The target is SaV-like: MLKQTTTHRPLYEIATEIRRDWSAQKKQFPYAAPYREAMADLTHISDMYGADTAQSVVLYFLSNAASWRGDTAKRIKQELKDIVKANGYKM

The starting antibody Fv, with heavy (HC) and light (LC) chains each numbered sequentially: VH: QVQLVQSGAEVKKPGSSVKVSCKASGYGVLSSQISWVRQAPGQGLEYLGIIPFLNSTTNYNEKFKGRVTITADKSTSTAYMELSSLRSEDTAVYYCARLILDESTIFYHENVWGQGTMVTVSS VL: DVVMTQSPLSLPVTLGQPASISCRSSQSLSLDEEDTLLYWFQQRPGQSPRRLIYKASNLDSGVPDRFSGSGSGTDFTLKISRVEAEDVGVYYCMQNVELPFTFGQGTKLEIK

Structure prediction before any mutation:
Amino acid sequence: MLKQTTTHRPLYEIATEIRRDWSAQKKQFPYAAPYREAMADLTHISDMYGADTAQSVVLYFLSNAASWRGDTAKRIKQELKDIVKANGYKM
Amino acid sequence: QVQLVQSGAEVKKPGSSVKVSCKASGYGVLSSQISWVRQAPGQGLEYLGIIPFLNSTTNYNEKFKGRVTITADKSTSTAYMELSSLRSEDTAVYYCARLILDESTIFYHENVWGQGTMVTVSS
Amino acid sequence: DVVMTQSPLSLPVTLGQPASISCRSSQSLSLDEEDTLLYWFQQRPGQSPRRLIYKASNLDSGVPDRFSGSGSGTDFTLKISRVEAEDVGVYYCMQNVELPFTFGQGTKLEIK
Repeated sequence: MLKQTTTHRPLYEIATEIRRDWSAQKKQFPYAAPYREAMADLTHISDMYGADTAQSVVLYFLSNAASWRGDTAKRIKQELKDIVKANGYKM
Repeated sequence: QVQLVQSGAEVKKPGSSVKVSCKASGYGVLSSQISWVRQAPGQGLEYLGIIPFLNSTTNYNEKFKGRVTITADKSTSTAYMELSSLRSEDTAVYYCARLILDESTIFYHENVWGQGTMVTVSS
Repeated sequence: DVVMTQSPLSLPVTLGQPASISCRSSQSLSLDEEDTLLYWFQQRPGQSPRRLIYKASNLDSGVPDRFSGSGSGTDFTLKISRVEAEDVGVYYCMQNVELPFTFGQGTKLEIK
């Protein structure tokens, strides 16, 4: 069976939008920032990041980004949740 | 199965420093982050700070700013907490823990605490 | 700092009876409808703490279903439907909304 690639926009594009929204809010989110920076090096949820997976990076981002709020935050968090669910992660 | 194993107990004099190690083992260590929490005898839990292994960007409780240094060495999967200018009030059990992994139902990213390291500061 | 206040601080309970522990925060822990950043930990005598409940109401893996968490905003409750001998220990709530993360004072559960 061909592996079906989850269709989603590149993780590095999502990371760029996150960075812009944090700048617009004039806030830093130090617990989530390392994971945003890691996503900037990733394209697909199935990619590897060193010995970890892109999925692990996204899950840690979500776990650490609870204080990031607003309409953009809600949309992007839901987008990332949908990406990990489609890749087989149970939420 | 994730484990956090800490270095052994220490007896220190006021004004000195202590460095406690926390070795992480198991899957998903690179994405992990280590929190440090202490507990004075008969007292509650107090947060000190956090470090992710990913890029070692730390955050500290402002109460300890200037006295606590948290570092990590991802090649050994070990985090460190150093507390300087020790006072008798710093006598406590010091814990490392993986506290901030919500919805951690994946097999190897569960919340876990180290065994604790007793640091006694006495004249 | 967010102040976390637990009551009671001491809770003697007869085996098999229910127990209830209250936690109140000085500000709301509910950031979005999905995220209420309140956590419950158990520390048995001589042991490290362990997480019981995450995000106010979700049982952690391996926690017996006699434990439950509830609440939102500033008022939270941990309940044990039927206390067992292994439940002896100190229970802490923790907020994860802002730095520094802060804990309640602890509630010592004892068998009378």

All structures and effects here are computational predictions of the interface, not measurements.

## Step 1: HC N59L

What HC N59L does to predicted binding is leave it about as is. HC Asn59 in CDR-H2 rests against target Tyr31, and leucine does the same, so this contact apparently has no need for the amide. The starting sequence remains the working design.

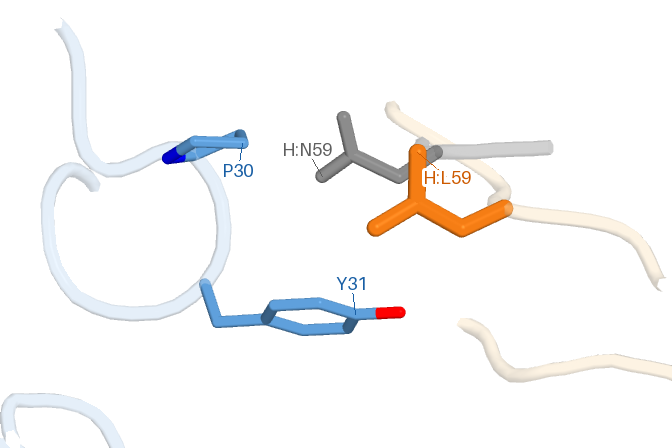
HC N59L near target Pro30 and Tyr31, with the old side chain gray, the new one orange and target residues blue. The close-ups each come from a single predicted structure, whose polar contacts are dashed; some don't hold up in repeat predictions, and the text doesn't count them.

## Step 2: LC V97Y

Against the target, LC V97Y makes for a worse predicted binder. LC Val97 in CDR-L3 has no consistent target contact, and the tyrosine variant cannot be placed reliably. The ring may be too bulky, but no contacts confirm that. Valine stays.

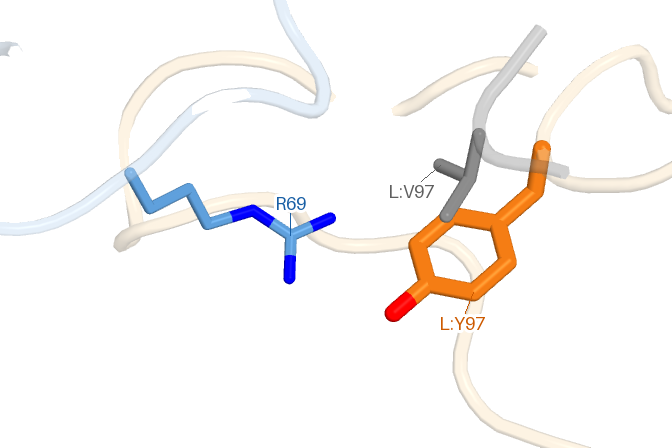
LC V97Y with target Arg69.

## Step 3: LC D35Y

The mutation is LC D35Y, and the predicted hold on the target is looser. LC Asp35 in CDR-L1 has no steady partner at this stage, and the variant's binding geometry is uncertain. Either lost charge or added bulk could be responsible. Aspartate is retained.

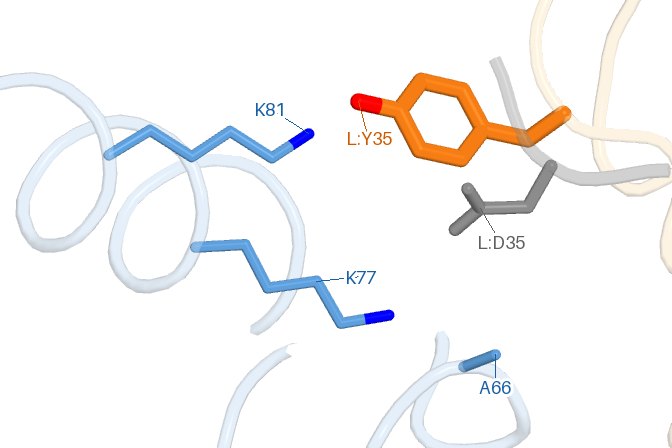
LC D35Y laid onto the earlier design's pose, with target Ala66, Lys77 and Lys81.

## Step 4: HC L101N and T105V

Together, HC L101N and T105V probably leave the Fv binding less tightly, going by the prediction. In CDR-H3, HC Leu101 lies against target Tyr60, while HC Thr105 grazes target Tyr89. Losing leucine's nonpolar surface could hurt, but the variant has no dependable placement and neither mutation is tested alone. Both are dropped.

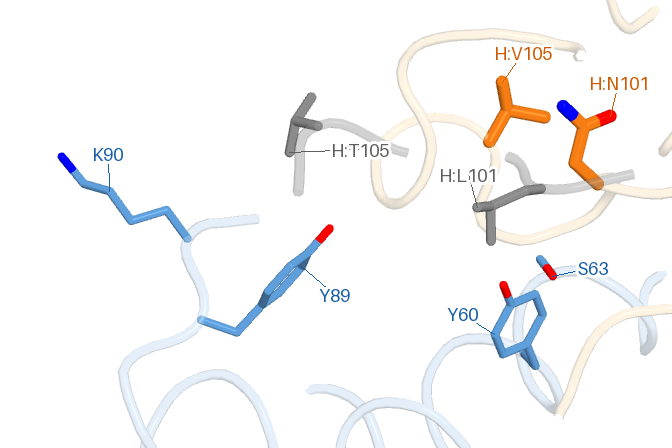
HC L101N and T105V with target Tyr60, Ser63, Tyr89 and Lys90.

## Step 5: HC S31L and Q33I

The HC S31L plus Q33I variant looks like a far better predicted binder, and becomes the working design. In CDR-H1, HC Ser31 hydrogen-bonds to target Asp52 and Ser56. Leucine packs against both instead, while keeping the contact with target Tyr60 and the backbone hydrogen bond to target Tyr35. HC Gln33 hydrogen-bonds to target Tyr35 and Asn64, whereas isoleucine sits against target Tyr31 and Tyr35.

This tyrosine-rich surface plausibly rewards nonpolar burial more than hydrogen bonds that compete with water. However, the mutations come as a pair and the whole pose shifts. Among other changes, HC Asn55 gains a hydrogen bond to target Glu37, and LC Glu34 loses its salt bridge to target Lys81.

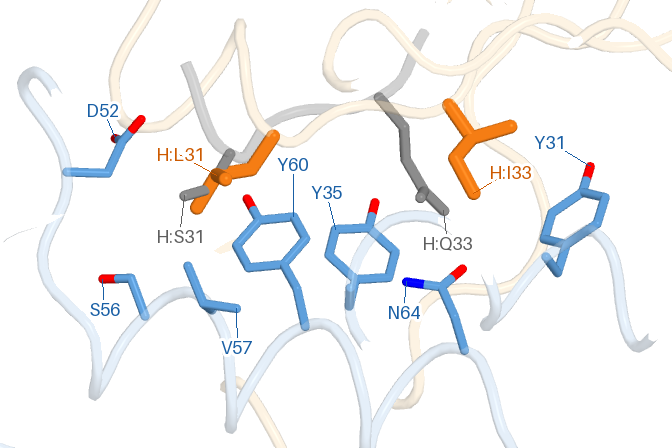
HC S31L and Q33I with target Tyr31, Tyr35, Asp52, Ser56, Tyr60 and Asn64.

## Step 6: HC N55M

What HC N55M does to predicted binding is weaken it sharply. HC Asn55 in CDR-H2 touches target Pro34 and hydrogen-bonds to target Glu37. Methionine reaches both but cannot donate that bond, which likely leaves the carboxylate beside a greasy group with no compensation. Asparagine stays.

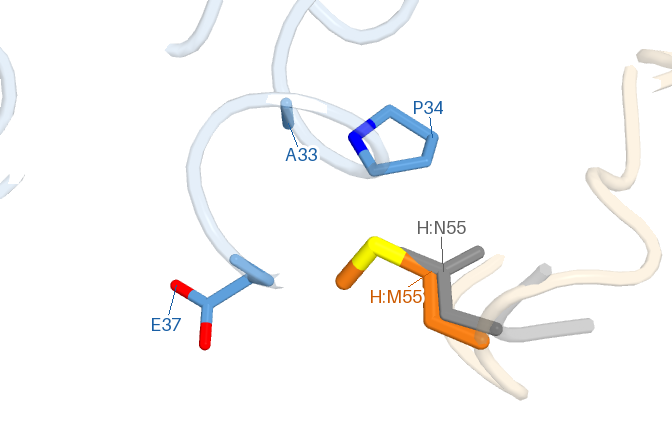
HC N55M with target Ala33, Pro34 and Glu37.

## Step 7: HC L54Q

HC L54Q makes for a worse computed binder and is discarded. HC Leu54 in CDR-H2 covers target Pro34 and Tyr35, and glutamine trades that for a hydrogen bond to target Tyr49. Neighboring HC Asn55 also loses contact with target Pro34. One polar bond seems a poor exchange for packing against two rings.

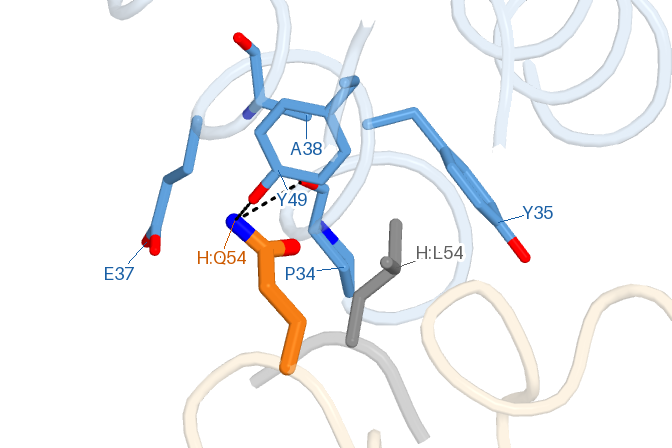
HC L54Q with target Pro34, Tyr35 and Tyr49.

## Step 8: HC N55H

With HC N55H, the modelled grip is looser, so asparagine stays again. Histidine keeps a hydrogen bond to target Glu37, but leans on that residue instead of target Pro34. A donor alone is apparently not enough, and asparagine's compact shape may be what lets it serve both partners.

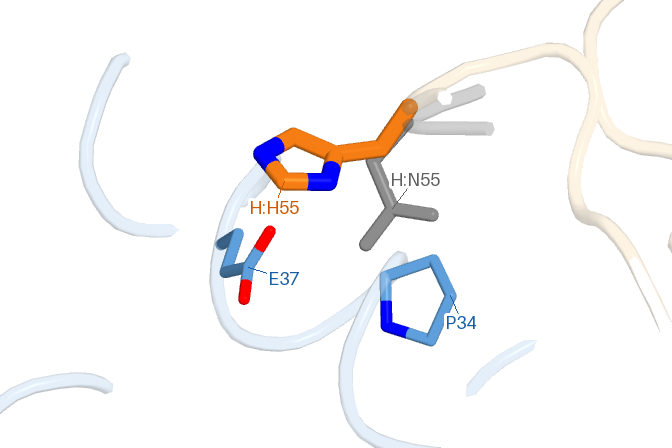
HC N55H with target Pro34 and Glu37.

## Step 9: HC N59D

HC N59D is expected to leave the Fv binding about as tightly, and is not kept. In the current pose HC Asn59 rests on target Pro30, as does aspartate. Together with step 1, this suggests a position that cares little about polarity or charge.

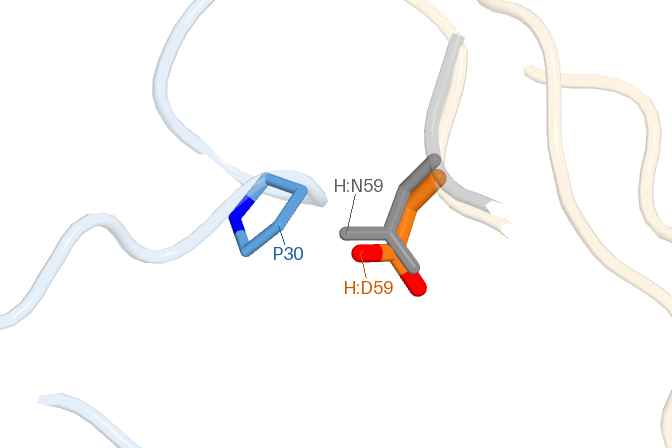
HC N59D with target Pro30.

## Step 10: LC F101L

The LC F101L variant looks neither better nor worse than the working design in predicted binding. LC Phe101 in CDR-L3 contacts target Tyr31, and leucine preserves that contact. Nonpolar surface seems sufficient here, aromatic or not. The working design keeps phenylalanine.

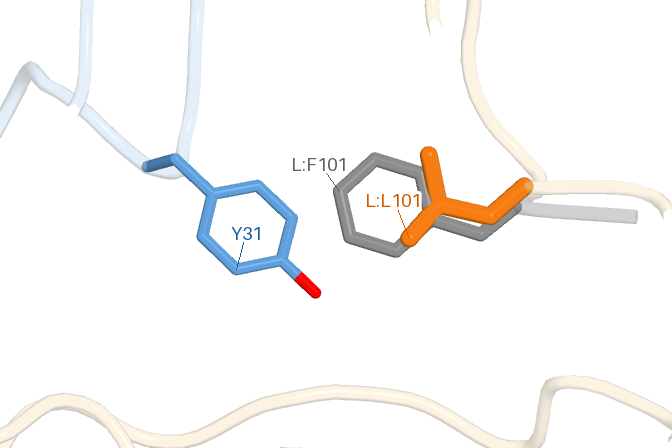
LC F101L with target Tyr31.

## Step 11: HC L30H

What HC L30H does to computed binding is leave it essentially unchanged. HC Leu30 in CDR-H1 has no lasting contact, and histidine only brushes target Asp52. A mostly neutral imidazole presumably offers that carboxylate little. The mutation is not carried forward.

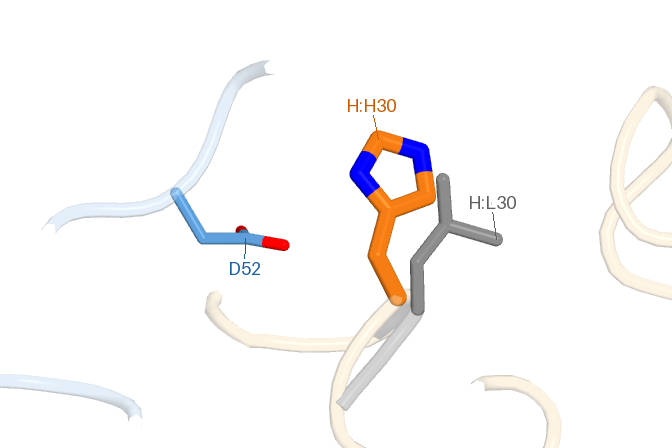
HC L30H with target Asp52.

## Step 12: HC I33L and S35T

Against the target, HC I33L with S35T makes for a far worse predicted binder. HC Ile33 spans target Tyr31 and Tyr35, but leucine reaches only the former. Neither serine nor threonine at HC position 35 contacts the target consistently here. Isoleucine's branching may fit the tyrosine pair better, although threonine could also disturb the antibody's own packing. Both are rejected.

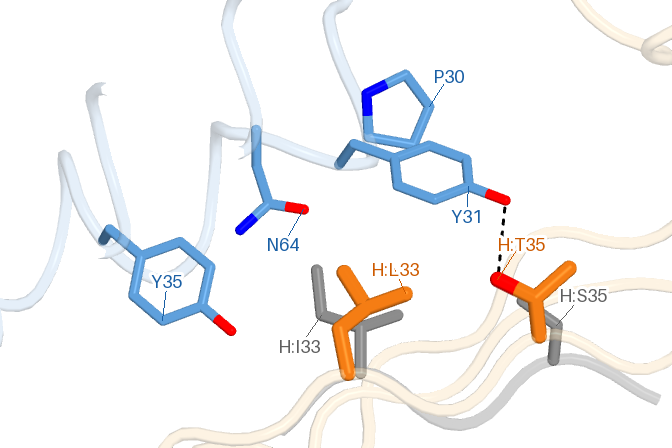
HC I33L and S35T with target Pro30, Tyr31, Tyr35 and Asn64.

## Step 13: LC L31R and L37F

The mutations are LC L31R and L37F, and the predicted hold is neither tighter nor looser. Both CDR-L1 replacements keep the leucines' partners: LC Arg31 lies against target Arg69, and LC Phe37 against target Ala66 and Ser67. This patch seems tolerant, unless the two effects cancel. Neither is kept.

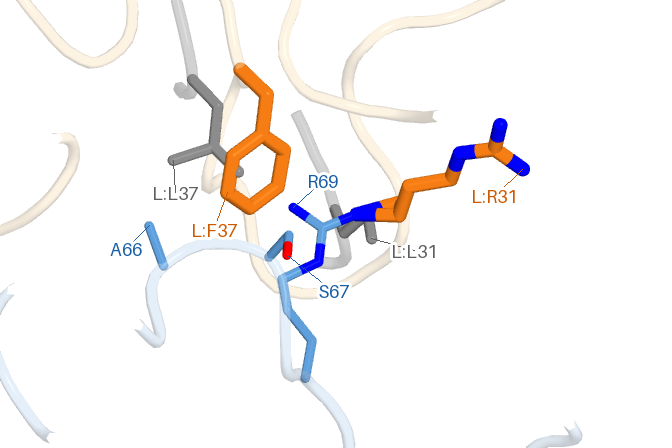
LC L31R and L37F with target Ala66, Ser67 and Arg69.

## Step 14: HC N55V, HC S104D and LC L37I

HC N55V, HC S104D and LC L37I are together expected to leave the Fv binding less tightly. HC Val55 touches target Pro34 and Glu37 without the hydrogen bond. HC Asp104 grazes target Lys81, where serine had no regular partner, and LC Ile37 keeps target Ala66 but loses Ser67. The missing hydrogen bond echoes step 6, though it cannot be singled out. All three are dropped.

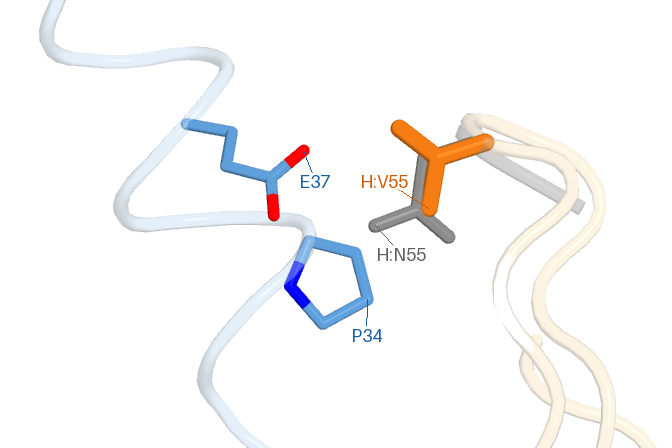
HC N55V with target Pro34 and Glu37.

## Step 15: HC E103D

The HC E103D variant looks like a better predicted binder, and becomes the working design. Neither acid at this CDR-H3 position has a steady target contact. Nearby, HC Arg98 gains a hydrogen bond to target Tyr60, while HC Leu101 moves from target Tyr60 to Tyr31 and forms a backbone-to-backbone bond with target Ser63.

The shorter side chain may help the loop settle. Similar shifts appear in step 9 without any benefit, though, so the contacts do not fully explain the gain.

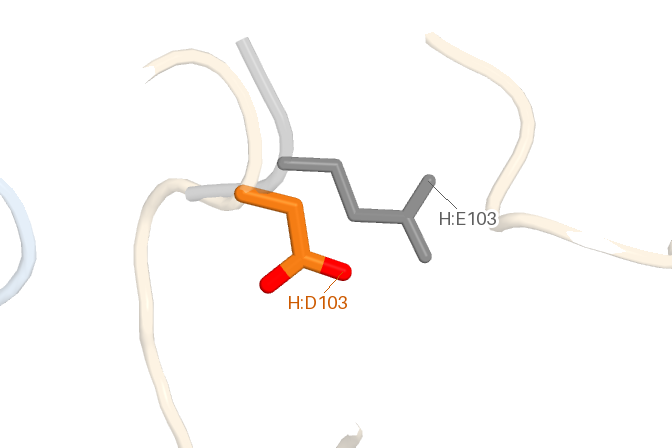
HC E103D, with no target residue close enough to be drawn.

## Step 16: HC G28N, HC L30R and LC N96S

What HC G28N, HC L30R and LC N96S do to predicted binding is strengthen it, and all three join the working design. In CDR-H1, HC Gly28 only skims target Asp52 and Tyr60, whereas asparagine hydrogen-bonds to target Asp52 and Ser56 and rests on target Tyr60. HC Arg30 adds a salt bridge to target Asp52. In CDR-L3, LC Asn96 faintly touches target Ala66 and Ser67, and serine just the latter.

The polar network around target Asp52 is the likeliest explanation, since arginine has reach and charge that the histidine of step 11 lacks. Still, no mutation is isolated.

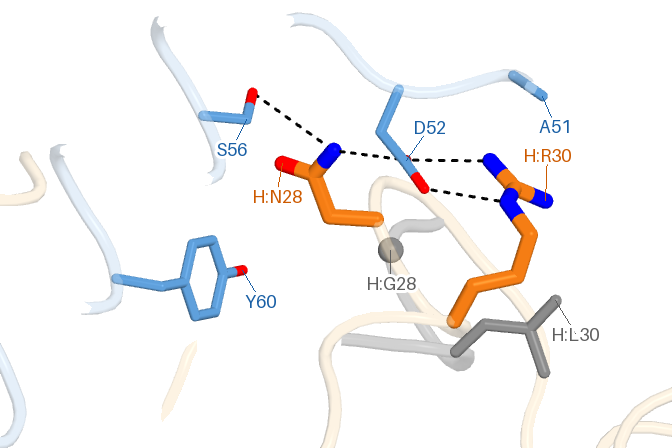
HC G28N and L30R with target Ala51, Asp52, Ser56 and Tyr60.

## Step 17: HC P52N, HC N55S and LC V97L

HC P52N, HC N55S and LC V97L make for a far worse modelled binder, and none is kept. HC Asn52 retains proline's contact with target Pro34, but HC Ser55 loses both target Pro34 and Glu37. LC Leu97, like valine, hardly reaches target Ser67. Serine may be too short, and removing proline may loosen CDR-H2. CDR-H1 suffers too, with HC Ile33 losing target Tyr35.

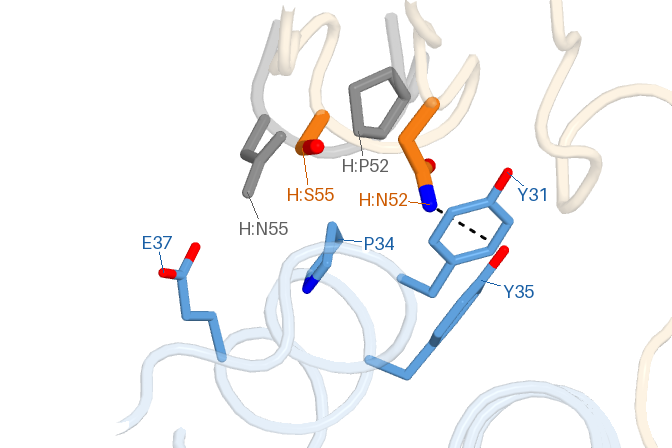
HC P52N and N55S with target Tyr31, Pro34, Tyr35 and Glu37.

## The final design and what the target wants

The best design comes from step 16 and is predicted to bind far better than the start, with a confidently modelled interface. It carries HC G28N, L30R, S31L, Q33I and E103D, plus LC N96S.

Its sequence is: VH: QVQLVQSGAEVKKPGSSVKVSCKASGYNVRLSIISWVRQAPGQGLEYLGIIPFLNSTTNYNEKFKGRVTITADKSTSTAYMELSSLRSEDTAVYYCARLILDDSTIFYHENVWGQGTMVTVSS VL: DVVMTQSPLSLPVTLGQPASISCRSSQSLSLDEEDTLLYWFQQRPGQSPRRLIYKASNLDSGVPDRFSGSGSGTDFTLKISRVEAEDVGVYYCMQSVELPFTFGQGTKLEIK

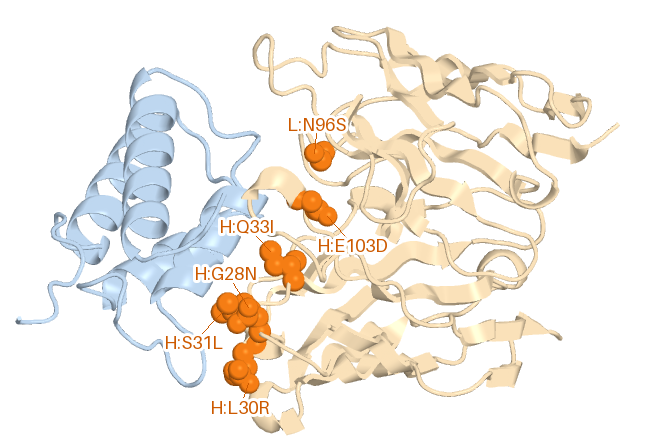
The final complex, with the target pale blue, the binder pale orange and side chains that differ from the start as orange spheres.

The predictions favor nonpolar side chains against the target's rings: HC Leu31 on target Val57 and Tyr60, HC Ile33 across target Tyr31 and Tyr35, and HC Leu54 over target Pro34 and Tyr35. Beside these, they favor matched partners for the target's acids, with HC Asn28 and Arg30 at target Asp52 and HC Asn55 at target Glu37.

In the preferred model, CDR-H3 carries the shorter HC Asp103, and HC Leu101 and Asp102 bond through their backbones to target Ser63. LC Asp32 and Asp35 form salt bridges with target Arg69, which argues for keeping them acidic. HC position 59 tolerates varied chemistry, and LC position 101 accepts either nonpolar residue tried.

The predictions disfavor replacing HC Asn55, putting glutamine at HC position 54, and putting tyrosine at LC position 35 or 97. They also suggest caution with HC Ile33, Pro52 and Leu101, although those are replaced only in combination with other mutations.